# Editing a nanobody against 7-cyano-7-deazaguanine reductase

The target is 7-cyano-7-deazaguanine reductase from Vulcanisaeta, or possibly one domain of it. The site spans a helix, neighbouring strands and loops, and residues near both ends of the chain.

Target sequence: MIKSIVAKPVDRVELETGFTAICPIDGSVDNYSLRIMYRPRCSSDECTYVELSSLREFLDSFRNKAVYHEDVLNEIMNEIIEAANPSELTIILISEYKGIKYVIERKLNMPDY

Starting nanobody: DVQLVESGGGLVQAGGSLRLSCAASGFTFSSYNMYWGRQAPGKGREWVSDIMRRGGRIYYASSVKGRFTISRDNAKNTLYLQMNNLKPEDTALYYCVKIVYDGSDYKPVWGQGTQVTVSS

Numbering is sequential along each chain and follows no antibody scheme. The binder's variable loops are CDR1, CDR2 and CDR3. All structures and binding effects here are predicted by computation, and none is measured. Each variant is built on and compared with the current lead, the best design so far.

## Y to F at position 101

This CDR3 edit ranks higher than the start and becomes the current lead. Binder Y101 rests against target N74, and phenylalanine keeps that contact while also reaching target R106. The hydroxyl appears dispensable, and the plain ring may settle more easily against the arginine side chain.

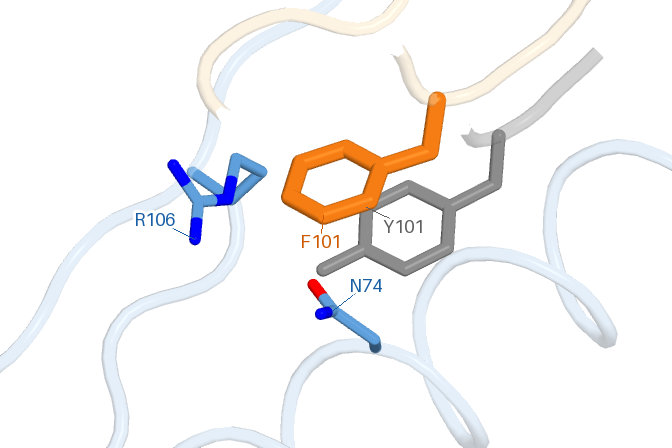
Y to F at position 101, with the old side chain gray, the new one orange, and target N74 and R106 blue. The close-ups each come from a single predicted structure, whose polar contacts are dashed; only those that persist from model to model count as bonds in the text.

## Y to H at position 32, I to F at 99, S to V at 104

Predicted affinity falls with these edits, and the current lead stands. In CDR1, H32 lies against target E82 as tyrosine did. In CDR3, F99 trades target L108 for P111 while staying on M110, and the V104 backbone hydrogen-bonds to target R106. Binder Y35 and W47 lose target M110, suggesting that the larger ring displaces its neighbours, but no single edit can be blamed.

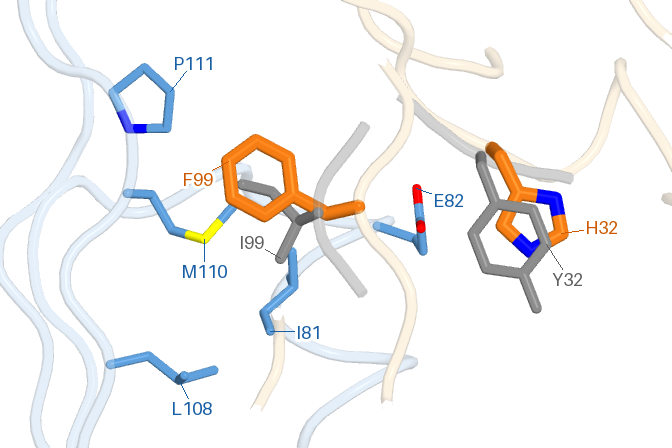
I to F at position 99 and Y to H at 32, with target E82, L108, M110 and P111.

## Y to N at position 32, N to K at 33, F to L at 101, Y to N at 106

The variant ranks far lower and is discarded. It cannot be placed reliably on the target. In the current lead, CDR1 residue N33 hydrogen-bonds to the backbone of target I81, while CDR3 residue Y106 nestles among target M77, N78, I81, R106 and L108. Removing three aromatic rings and lengthening N33 plausibly undermines the fit along the helix.

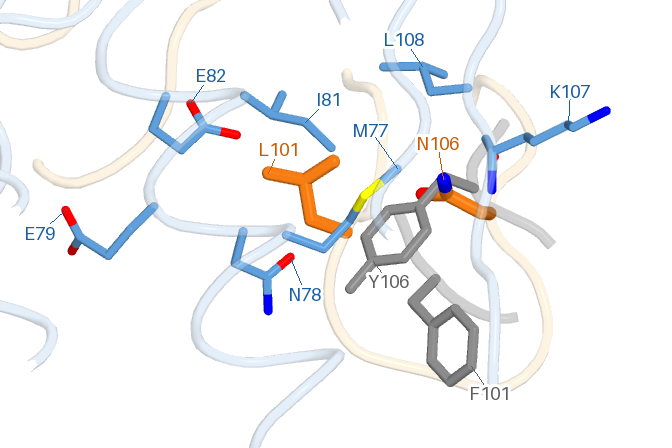
Y to N at position 106 and F to L at 101, laid onto the earlier pose near target M77, N78, I81 and L108.

## Y to H at position 32

Alone, this CDR1 edit leaves the ranking about level and is not kept. Histidine preserves the packing against target E82 and adds a hydrogen bond to it. Elsewhere, binder Y35 and W47 lose contact with target M110, which may offset the gain. An extra hydrogen bond need not improve a design.

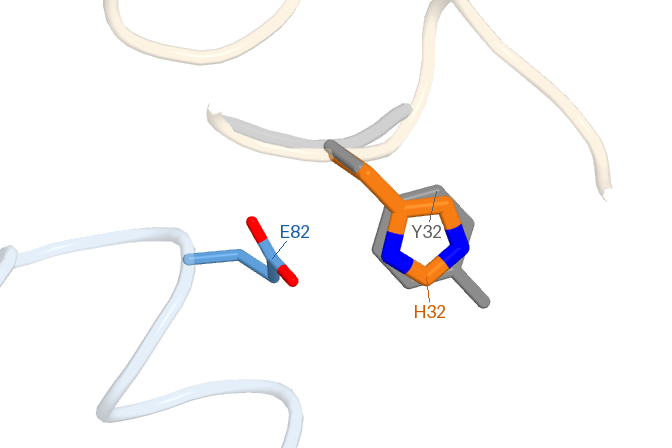
Y to H at position 32, beside target E82.

## S to I at position 31, D to W at 50, R to K at 53, Y to H at 59

This set is predicted to weaken binding greatly and is dropped. In CDR2, D50 forms a salt bridge with target R41 and hydrogen bonds with target N85 and Y113, whereas tryptophan merely leans on R41. Binder R53 pairs with target E79, but lysine finds no lasting partner. Binder H59 retains only target S43, and I31 in CDR1 stays peripheral. The binder shifts, probably because CDR2's polar network is dismantled.

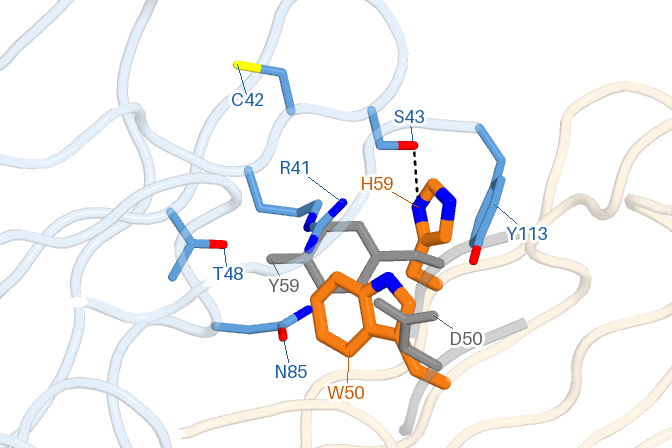
Y to H at position 59 and D to W at 50, with target R41, S43, N85 and Y113.

## S to K at position 31, Y to H at 32, R to K at 54

Predicted affinity rises, and all three edits enter the current lead. Binder H32 again hydrogen-bonds to target E82, which K31 only grazes. In CDR2, K54 has less contact with target M1 than arginine had. Since H32 alone is neutral, the gain seems to need at least one lysine. A positive charge near the acidic E82 could help, although the contacts do not establish this.

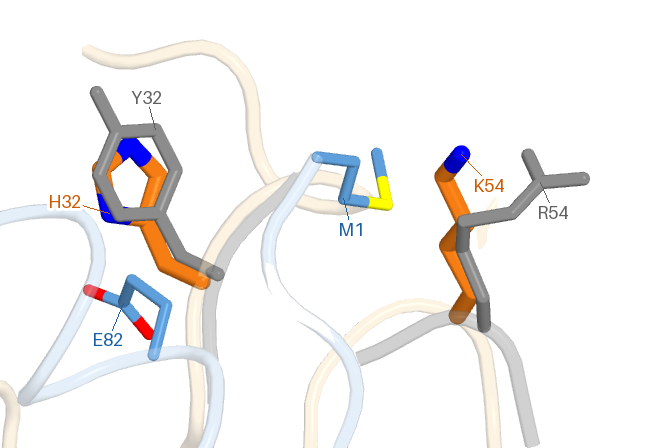
Y to H at position 32 and R to K at 54, with target M1 and E82.

## I to F at position 99

On its own, this CDR3 edit is inferior by the score, so isoleucine stays. Binder I99 spans target I81 and M110, while phenylalanine leaves the helix to lie on target M110 and P111. Binder W47 loses target M110, and binder Y106 loses its hydrogen bond to the target N74 backbone. In this setting, the extra bulk apparently costs more than it returns.

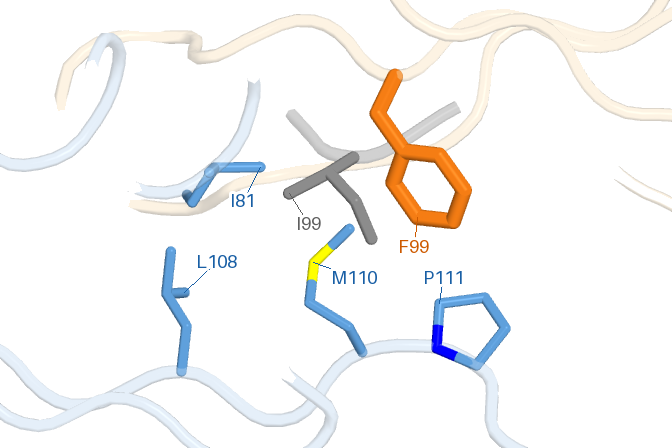
I to F at position 99, among target I81, L108, M110 and P111.

## N to Y at position 33, R to S at 57, Y to I at 106, P to L at 108

Together these edits are expected to hurt badly, and none is retained. Binder Y33 lacks asparagine's hydrogen bond to the target I81 backbone. In CDR2, the short S57 gives up arginine's links to target V6, E46 and T48. In CDR3, I106 leaves the helix for target L108, M110 and P111, while binder position 108 remains marginal. The whole binder moves, and its D50 loses the salt bridge to target R41.

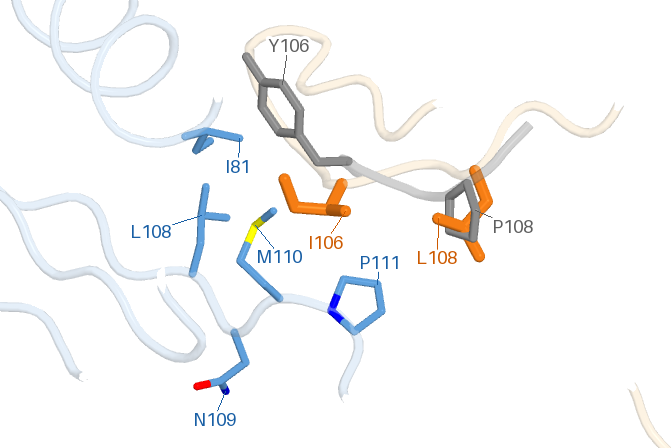
Y to I at position 106 and P to L at 108 near target I81, L108, M110 and P111, with the old binder laid onto the new pose.

## N to M at position 33, R to L at 53, Y to H at 59, S to T at 104

This combination is far inferior by the score and is set aside. No dependable complex emerges, so only the old contacts offer clues. The side chains of binder N33 and R53 hydrogen-bond to the target backbone at I81 and I2, respectively, and methionine and leucine cannot donate such bonds. Binder Y59's bond to target T48 is also at risk, whereas position 104 interacts through its backbone.

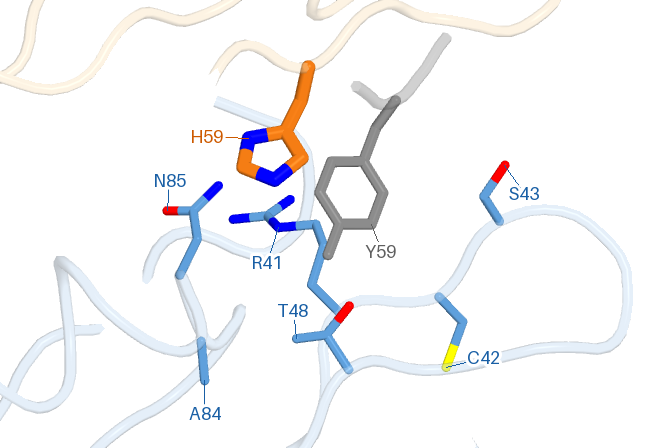
Y to H at position 59, with target R41, C42, S43 and T48.

## F to K at position 101

Lysine here ranks lower, and the current lead keeps phenylalanine. Binder K101 still touches target N74, but it replaces packing against target R106 with a nearby positive charge. Repulsion is a likely cause, consistent with both uncharged rings faring better at this CDR3 position.

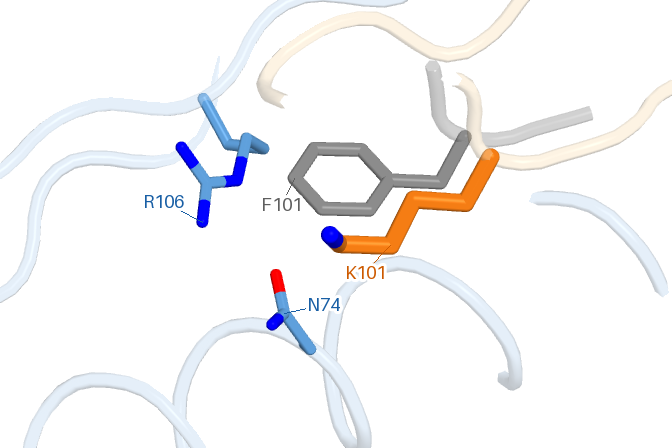
F to K at position 101, beside target N74 and R106.

## H to Y at position 32, I to T at 58, I to L at 99, K to Y at 107

These edits are predicted to weaken binding and are not adopted. Restoring binder Y32 removes the hydrogen bond to target E82. Binder L99 reaches target P111 instead of I81 and M110, and binder Y106 slips away from target N74 and M77. Binder positions 58 and 107 make no persistent contact before or after, which points tentatively to the other two edits.

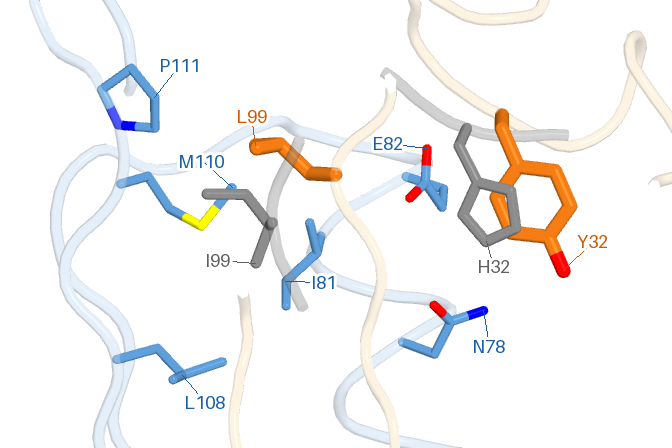
I to L at position 99 and H to Y at 32, with target I81, E82, M110 and P111.

## Y to W at position 35, K to P at 54, R to K at 57

The variant ranks lower, leaving the current lead in place. In CDR1, W35 still covers target N85 and M110 but lacks tyrosine's hydrogen bond to N85. In CDR2, P54 sheds a faint contact with target M1, and K57 keeps target V6 while losing the E46 salt bridge and T48 hydrogen bond. Preserving aromatic character or charge does not necessarily preserve bonding geometry.

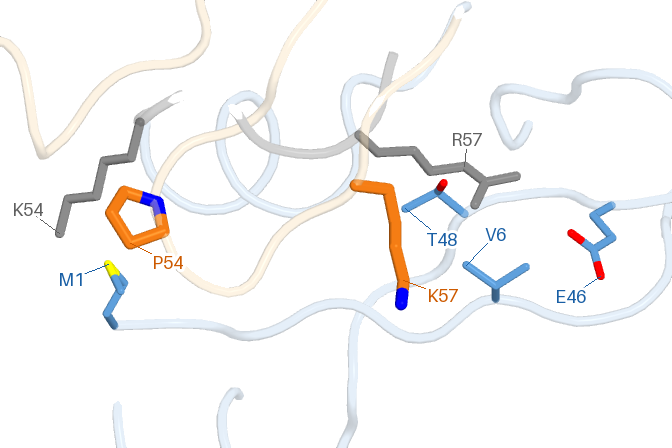
R to K at position 57 and K to P at 54, with target M1, V6, E46 and T48.

## Y to E at position 35, M to L at 52, Y to E at 59, S to G at 104

Predicted affinity falls steeply, and the edits are rejected. The variant's placement is too uncertain to assign contacts. In the current lead, Y35 and CDR2 residue M52 flank target N85, while Y59 covers target R41, C42 and S43. The glutamates remove broad rings and may crowd negative charge around binder D50, and glycine may loosen CDR3.

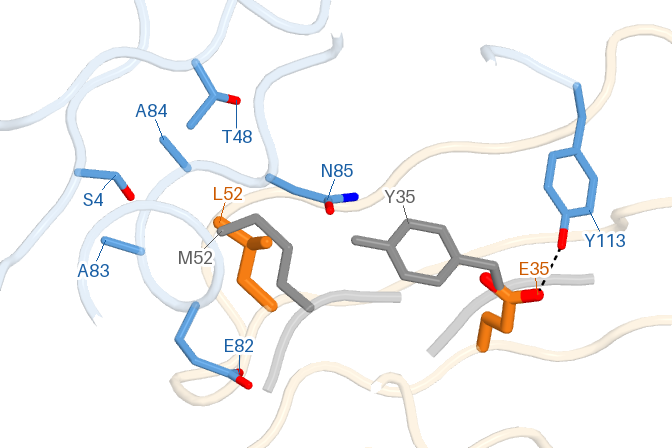
M to L at position 52 and Y to E at 35, with target A83, A84, N85 and Y113.

## Y to D at position 35, M to V at 52, I to L at 99, Y to F at 106

This set ranks far lower and goes no further. It yields no trustworthy bound arrangement. Aspartate at binder position 35 is probably too short to replace tyrosine against target N85 and M110, and binder F106 has no hydroxyl to offer target N74 or N78. The other edits reshape hydrophobic contacts, so the cause cannot be isolated.

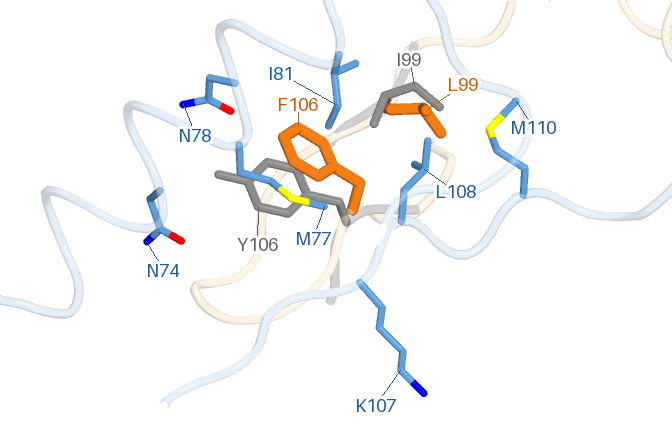
Y to F at position 106 and I to L at 99, laid onto the earlier pose near target N74, N78, I81 and M110.

## Y to M at position 106

This single CDR3 edit is expected to hurt severely, so tyrosine remains. Methionine reaches the hydrophobic target residues I81, L108 and M110, but loses the hydrogen bonds to target N74 and N78 and the packing against M77 and R106. The site seems to favor a broad ring with a polar tip over a flexible, nonpolar chain.

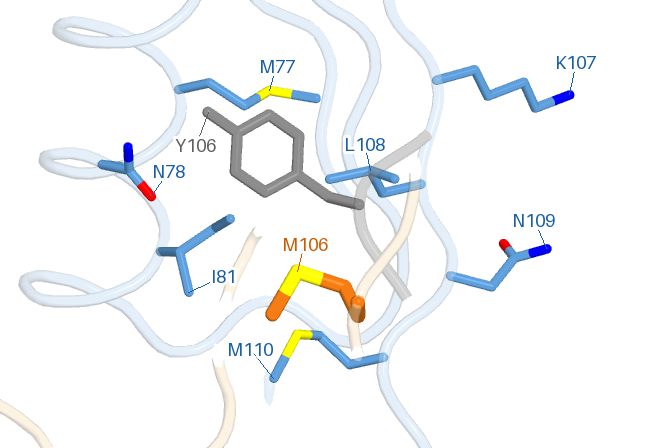
Y to M at position 106, among target M77, N78, I81, L108 and M110.

## Y to H at position 35

Histidine at this CDR1 position is far inferior by the score and is not carried forward. It touches target Y113 instead of N85 and M110, and framework residue W47 loses target M110 and P111. As with tryptophan earlier, the hydrogen bond to target N85 disappears, suggesting that tyrosine's reach and hydroxyl both matter.

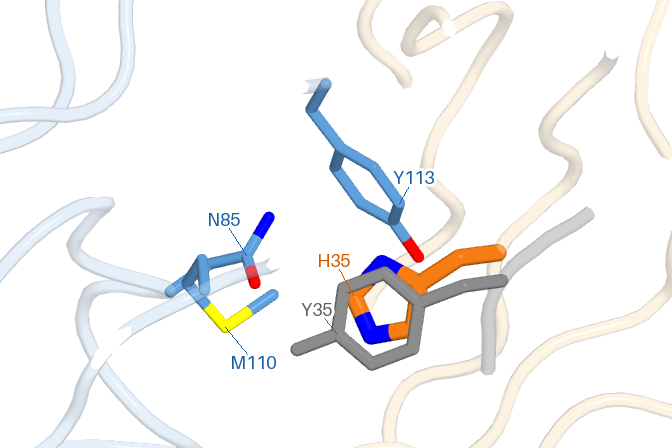
Y to H at position 35, with target N85, M110 and Y113.

## M to N at position 52, I to T at 58, I to F at 99, S to V at 104

The combination is predicted to strengthen binding and becomes the current lead. In CDR2, N52 gives up methionine's packing against target A83, A84 and N85, while T58 just brushes target S43. In CDR3, F99 lies on target M110 and P111, and V104 keeps the backbone bond to target R106.

Elsewhere, binder Y35 gains target P111, binder Y59 gains target Y113, and binder Y106 hydrogen-bonds to target E82. Against that, binder R53 loses its salt bridge and R57 its bond to target T48. These exchanges do not clearly explain the gain. F99 ranks lower both alone and in an earlier set with V104, so its value seems to depend on the surrounding edits.

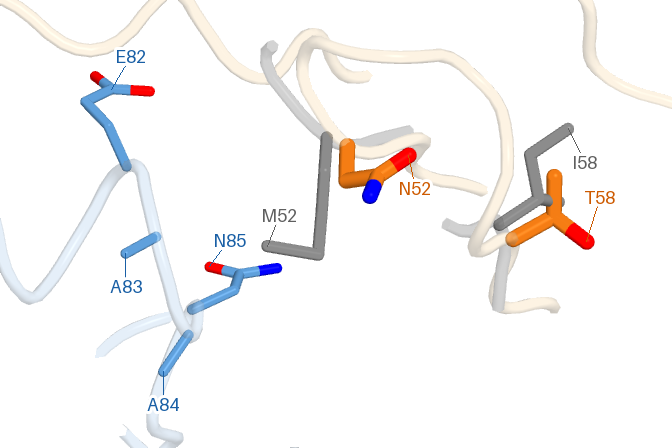
M to N at position 52 and I to T at 58, with target E82, A83, A84 and N85.

## The edits carried forward

This last variant is the overall best, ranking far higher than the start with a confidently modelled interface. It carries K31 and H32 in CDR1, N52, K54 and T58 in CDR2, and F99, F101 and V104 in CDR3.

Final sequence: DVQLVESGGGLVQAGGSLRLSCAASGFTFSKHNMYWGRQAPGKGREWVSDINRKGGRTYYASSVKGRFTISRDNAKNTLYLQMNNLKPEDTALYYCVKFVFDGVDYKPVWGQGTQVTVSS

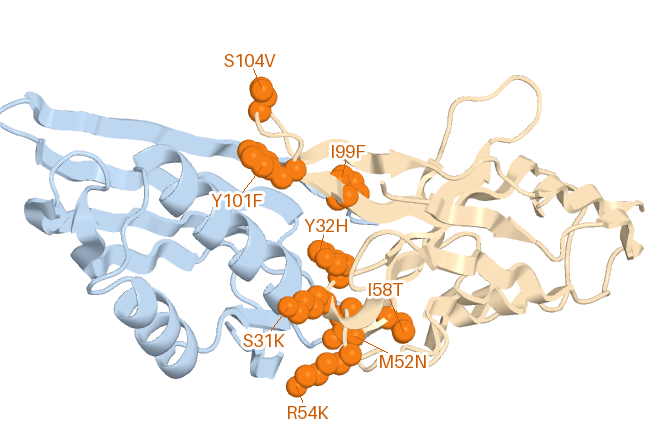
The final complex, with the target pale blue, the binder pale orange and side chains that differ from the start as orange spheres.

## What this target wants from a binder

The predictions most clearly favor two binder tyrosines: Y35, bonding to target N85, and Y106, lying on target I81 and L108 while hydrogen-bonding to the helix. At binder position 101, beside target N74, they prefer phenylalanine to tyrosine or lysine.

Evidence from combined edits also supports keeping the binder's polar network: N33 against the target I81 backbone, acidic D50 opposite target R41, arginines at 53 and 57 reaching target I2 and E46, and Y59 bonding to target T48. Binder position 99 is hydrophobic in every design, but its preferred shape depends on context, and methionine at 52 is dispensable in the final setting.

The predictions disfavor smaller replacements for binder Y35 or Y106, positive charge next to target R106, and sets of edits that exchange the polar network for hydrophobic bulk.